Design review of a minibinder against RNA pyrophosphohydrolase

The starting design was a 68-residue minibinder with two helices and three strands, and it had no reliably predicted position on its target, an RNA pyrophosphohydrolase from Alphaproteobacteria. Every structure and binding outcome described here was computed, and none was measured.

Target sequence, possibly one domain of the protein: MDQKPRYRRGVGMIILNSKKQIFIGQRFDKDKSAWQMPQGGIDKGESPAKAVIREMKEETGIKKNYKIIYECKTWYFYKLPSYLRKKLWKGRFIGQKQKWFIISFTGKDEDINIKTKKPEFKKWEWSTQDNILKKIVPFKRRLYTSIFKEINNIDG

Starting binder sequence: MNEEAFEKLQESLQELAEEMKGYDNVVFFIEVGGKDFAFVVDKNYKVKPETELTDEEIERLEKALKSL

Mutant 1. The binder received V to K at position 27 and E to D at position 31, both in the first strand, and D to V at position 36 in the second. With no settled starting pose, the old residues had no contacts to assign. Predicted affinity for the target after these mutations was greatly improved, and the mutant became the running best. K27 lay against target T74 and Y76 and made backbone hydrogen bonds with W75 and F77, pairing a binder strand with a target strand. D31 rested on target Y78, while V36 packed against target F139 and R142 and hydrogen-bonded to the latter through its backbone. Valine plausibly suited the aromatic F139 better than a charged aspartate had, although no single mutation could be credited.

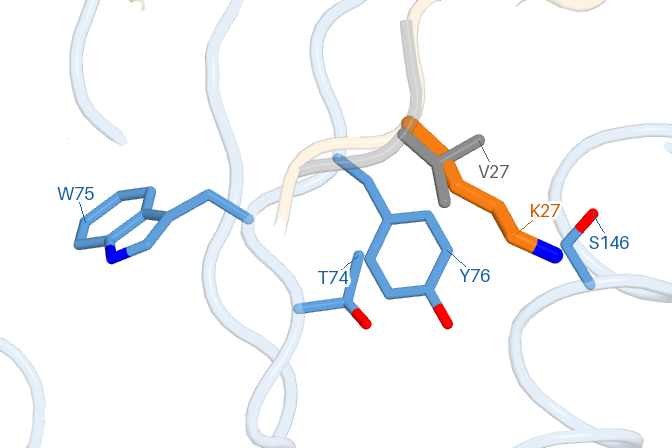
V to K at position 27, with the old side chain in gray, the new one in orange, and target T74, W75, Y76 and S146 in blue. Here and below, any dashes link polar atoms that lie close in one sampled model; some don't hold up in repeat predictions, and the text doesn't count them.

Mutant 2. The only mutation was Y to G at position 45 in the third strand, where the tyrosine had no consistent contact with the target. One would expect this variant to bind more tightly than the running best, and it was carried forward. G45 made no lasting contact either. Elsewhere, binder E15 gained a backbone hydrogen bond to target R6, and binder E19 exchanged its bonds to target Y7 and K97 for packing and a salt bridge with R6. Binder Y23 left target F77. The benefit was presumably indirect, and the contacts did not reveal how it arose.

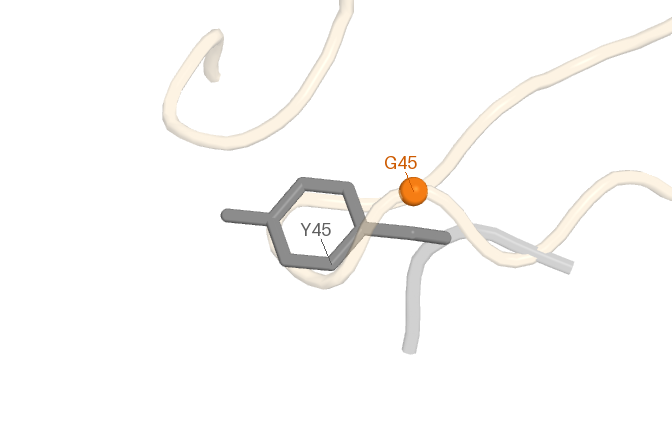
Y to G at position 45, with no target residue near enough to be drawn.

Mutant 3. This combined E to M at position 18 in the first helix with three first-strand mutations: K to H at position 27, F to R at position 28 and D to N at position 31. E18 had grazed target R6, F28 had rested on target F77 and K79, and D31 now lay on target P81. K27 had paired with the target strand and hydrogen-bonded to target S146. Relative to the running best, the mutations made a far poorer predicted binder and were dropped. No dependable pose remained. An arginine facing target F77 and the positive K79 was a plausible cause, though it was not tested alone.

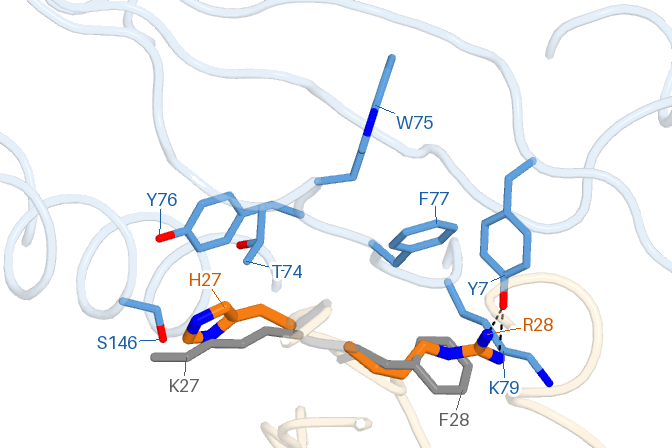
K to H at position 27 and F to R at position 28, with target T74, W75, Y76, F77, K79 and S146.

Mutant 4. The mutations were E to L at position 19 in the first helix, F to S at position 28, D to N at position 31 and V to R at position 36. E19 had lain across target P5, R6 and Y7, forming a salt bridge with R6. F28 had touched target F77 and K79, D31 target P81, and V36 target F139 and R142. With this set, the binder was predicted to bind much more loosely, and the running best stood. The mutant could not be placed with confidence. Losing the salt bridge, removing a hydrophobic ring and putting arginine beside target R142 could each have contributed.

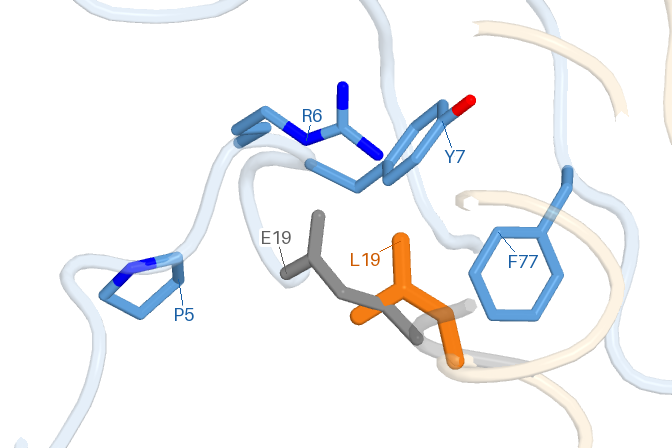
E to L at position 19, overlaid on the earlier design's pose, with target P5, R6, Y7 and F77.

Mutant 5. Two loop mutations, Y to M at position 23 and L to W at position 68, accompanied F to P at position 28 and F to N at position 29 in the first strand. Y23 had touched target W75 and K97, L68 target K79, and F28 target F77 and K79. F29 had nestled among target Y76, R142, L143 and S146, its backbone bonded to F77 and K79. Carrying these mutations, the binder was severely impaired in modelled binding, and none was kept. It had no convincing pose. Proline lacks a backbone amide hydrogen and may have distorted the pairing strand, while asparagine was probably a poor substitute for the ring of F29.

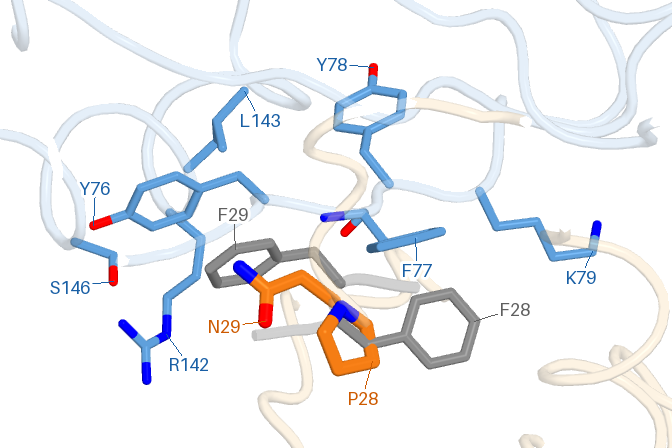
F to N at position 29 and F to P at position 28, overlaid on the earlier design's pose, with target Y76, F77, K79, R142, L143 and S146.

Mutant 6. The binder received E to R at position 18, Y to F at position 23, N to F at position 25 and A to V at position 38. E18 had brushed target R6, and A38, in the second strand, target R142. In the loop, Y23 had touched target W75 and hydrogen-bonded to K97, while N25 had met target K73 and T74 and paired with the backbone of W75. Predicted affinity after these mutations was sharply reduced, so they were discarded. With no reliable pose to inspect, the cause stayed uncertain. The loop leading into the pairing strand may not have accommodated a bulky ring at position 25.

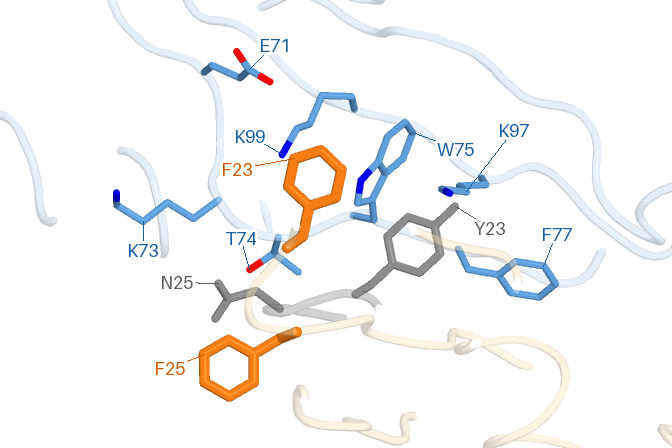
N to F at position 25 and Y to F at position 23, with target K73, T74, W75, F77 and K97.

Mutant 7. This joined E to K at position 7 and E to D at position 15, both in the first helix, with F to L at position 28. E7 had no regular partner, E15 had formed a salt bridge and a backbone hydrogen bond with target R6, and F28 had covered target F77 and K79. One would expect the variant to bind about as tightly as the running best, which stayed in place. Binder K7 found no partner, and D15 kept both links to target R6. L28 touched only target F77, while binder D31 gained packing and a hydrogen bond with target Y78. Both interface substitutions apparently preserved enough of the original chemistry.

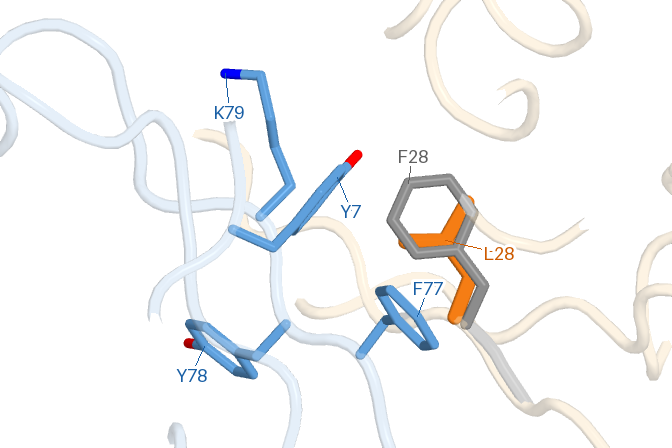
F to L at position 28, with target Y7, F77, Y78 and K79.

Mutant 8. E to D at position 15 was tried alone, shortening the acidic side chain that had paired with target R6. Relative to the running best, it made an essentially equivalent predicted binder and was not adopted. D15 retained the salt bridge and the backbone hydrogen bond, suggesting that either acid could reach the arginine in this pose.

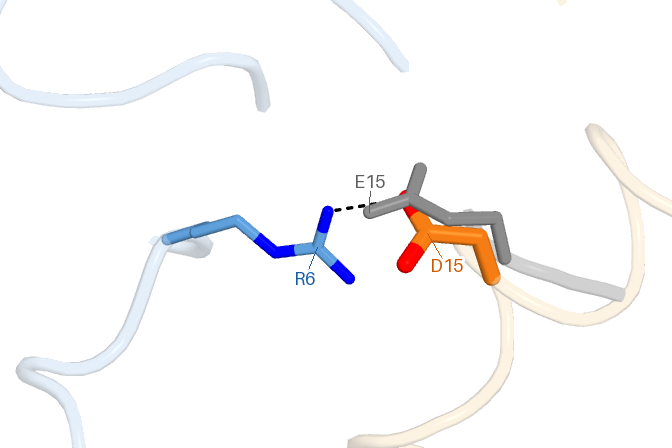
E to D at position 15, with target R6.

Mutant 9. E to D at position 15 came with K to V at position 27, D to E at position 31 and E to V at position 62. E15 had engaged target R6, K27 the target strand and S146, and D31 target P81. E62, in the second helix, had no persistent contact. This combination was predicted to bind more loosely and was set aside. D15 still held target R6. V27 preserved the strand pairing and packing but could not hydrogen-bond to target S146, and E31 only skimmed target P81 and F139. Since D15 alone had been neutral, positions 27 and 31 were the likeliest sources of the loss.

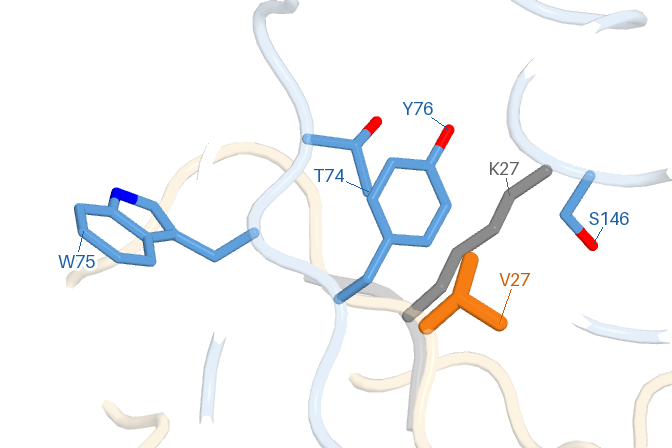
K to V at position 27, with target T74, W75, Y76 and S146.

Mutant 10. F to L at position 28 was made by itself, replacing the ring that had lain on target F77 and K79. Carrying it, the binder was about unchanged in predicted binding, and the running best was retained. L28 kept target F77 but lost K79. Binder D31 gained packing and a hydrogen bond with target Y78 and a backbone bond with K79, whereas binder L16 lost its backbone bond to target Y7. A hydrophobic side chain at position 28 seemed sufficient, whether aromatic or not.

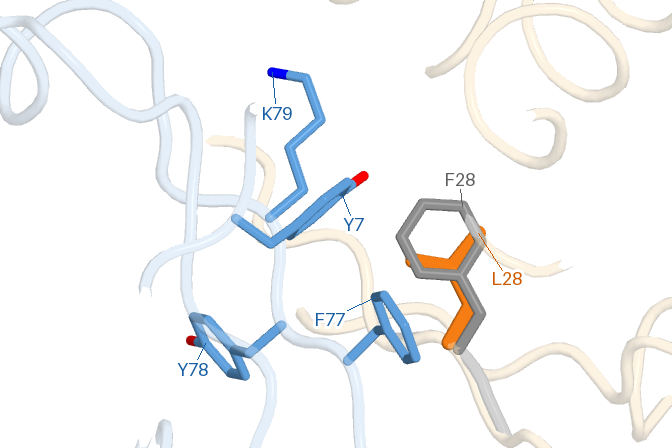
F to L at position 28, beside target Y7, F77, Y78 and K79.

Mutant 11. F to D at position 28 replaced the same ring against target F77 and K79, again with no other mutation. Computed affinity after this mutation was greatly reduced, and it was rejected. The binder no longer had a well-defined pose. Any attraction to target K79 was probably outweighed by the cost of placing a charge against F77, or by disturbance of the binder's own strand. This agreed with the mutants carrying arginine or serine here.

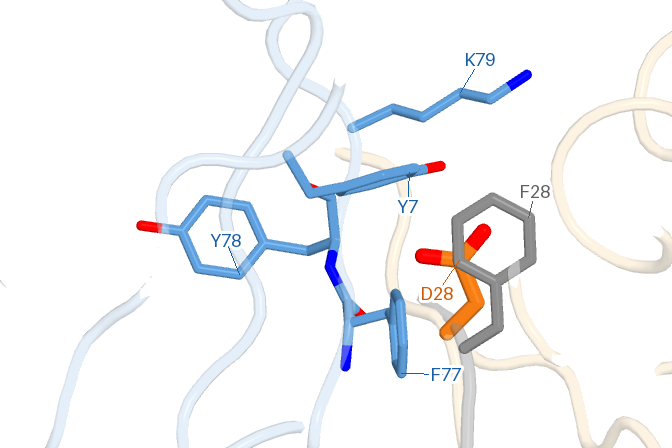
F to D at position 28, with target Y7, F77, Y78 and K79.

Mutant 12. The mutations were A to V at position 17, Y to K at position 23, F to L at position 28 and E to D at position 50. A17, in the first helix, had no stable target contact. Y23 had touched target W75 and K97, F28 target F77 and K79, and the loop residue E50 had formed a salt bridge with target R142. One would expect this variant to bind more tightly, and it became the running best. K23 and L28 both lay on target F77, although K23 also approached the like-charged K97. V17 had no regular partner, and D50 merely grazed target R142. Binder E15 moved from target R6 to P5, while binder E19 left P5 and regained its bonds to target Y7 and K97. Leucine alone had been neutral, so the gain probably involved the other mutations, perhaps through these rearranged helix contacts.

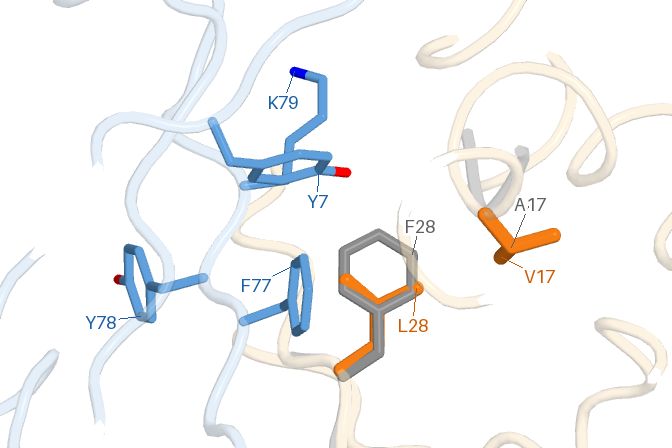
F to L at position 28 and A to V at position 17, with target Y7, F77, Y78 and K79.

Mutant 13. S to R at position 67 altered a second-helix residue that had lightly touched target S82. Relative to the running best, it made a comparable predicted binder and was not carried forward. R67 formed no sustained contact, suggesting that this peripheral position contributed little.

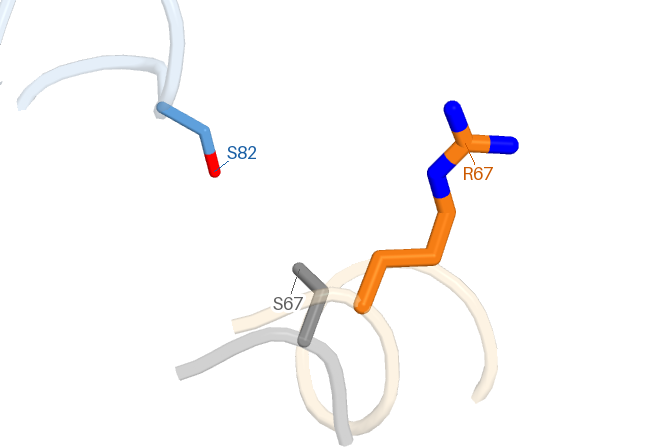
S to R at position 67, with target S82.

Mutant 14. E to D at position 15 was combined with K to Y at position 23, K to V at position 27 and V to D at position 36. On the target, the old residues had respectively touched P5, F77, the paired strand and S146, and the F139 and R142 patch. With these mutations, the binder was expected to bind far more loosely, and the running best stood. D15 paired with target R6, and Y23 met target W75 and K97. V27 kept its backbone pairing but lost target S146 and the packing against Y76, while D36 kept target R142 but lost F139. Binder E19 also lost its salt bridge with target K97, and binder D31 left target Y78. Reversing two of the first mutant's changes plausibly did much of the damage, though neither was isolated.

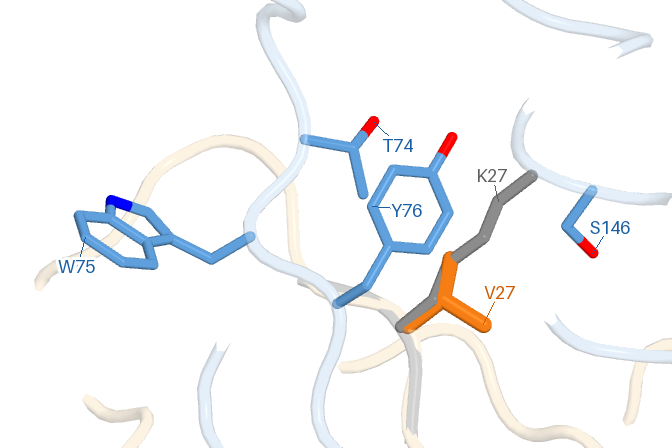
K to V at position 27, beside target T74, W75, Y76 and S146.

Mutant 15. E to D at position 15 was made alone on the current running best, in which E15 rested on target P5. Carrying it, the binder was impaired in predicted binding, so glutamate stayed. D15 formed a salt bridge with target R6 instead, and binder D31 lost its packing against target Y78. The same mutation had been neutral when both acids engaged R6. Here the extra methylene of glutamate may have supplied packing that the salt bridge did not repay.

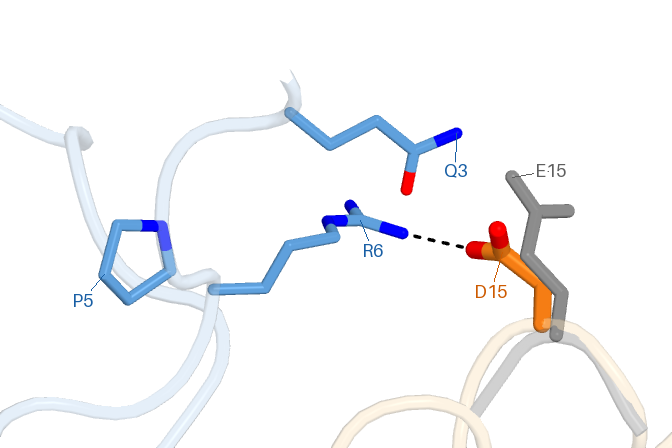
E to D at position 15, with target Q3, P5 and R6.

Mutant 16. This combined L to K at position 16 in the first helix, V to A at position 26 in the first strand and F to N at position 37 in the second strand. L16 had lain against target K79 and made a backbone hydrogen bond to Y7, V26 had touched target F77, and F37 had brushed target R142. Predicted affinity after these mutations was greatly reduced, and they were dropped. No trustworthy pose emerged. Repulsion from target K79, thinner cover over F77 and a weakened binder core were all possible reasons.

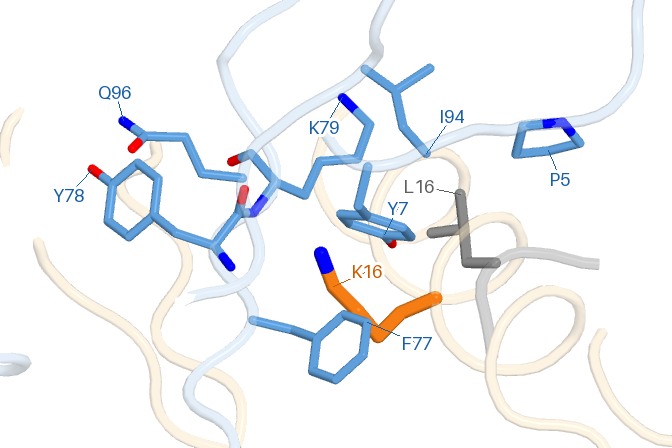
L to K at position 16, overlaid on the earlier design's pose, with target P5, Y7, F77, K79 and I94.

The best design overall was mutant 12, which also inherited the mutations of mutants 1 and 2. It differed from the start by V17, K23, K27, L28, D31, V36, G45 and D50, and was predicted to bind far better, with a confidently modelled interface.

Final binder sequence: MNEEAFEKLQESLQELVEEMKGKDNVKLFIDVGGKVFAFVVDKNGKVKPDTELTDEEIERLEKALKSL

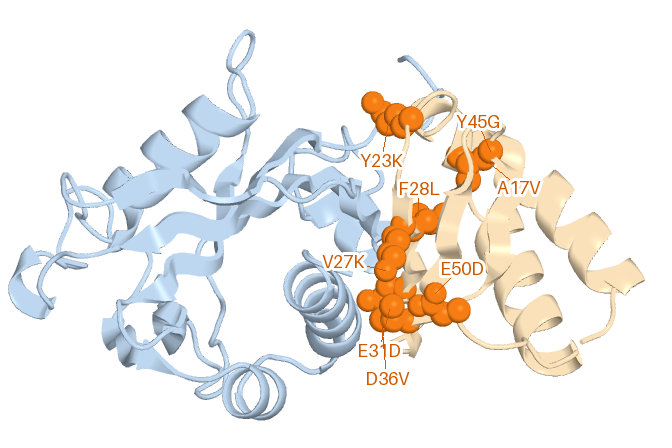
The whole final complex, with the target in pale blue, the binder in pale orange and the side chains that differ from the start as orange spheres.

The predictions favored a binder strand running along target W75 to K79, paired through the backbones of binder positions 25, 27, 29 and 31. Target F77 was covered by binder M20, K23, V26 and L28. Position 28 gave the clearest rule, accepting leucine or phenylalanine but not aspartate. Binder F29 sat among target Y76, Y78, R142, L143 and S146. On evidence from combined mutations only, the favored residues were that aromatic ring at position 29, a lysine reaching target S146 at position 27, a short acid by target Y78 at position 31, and a small hydrophobe against target F139 at position 36. In the first helix, the best model placed E15 on target P5, L16 on K79, and E19 between Y7 and K97, and it preferred glutamate to aspartate at position 15.

The predictions argued most directly against aspartate at binder position 28. Less certainly, they disfavored other polar residues or proline there, a small polar residue at position 29, valine at position 27, either charge at position 36, a bulky ring at position 25, and lysine at position 16.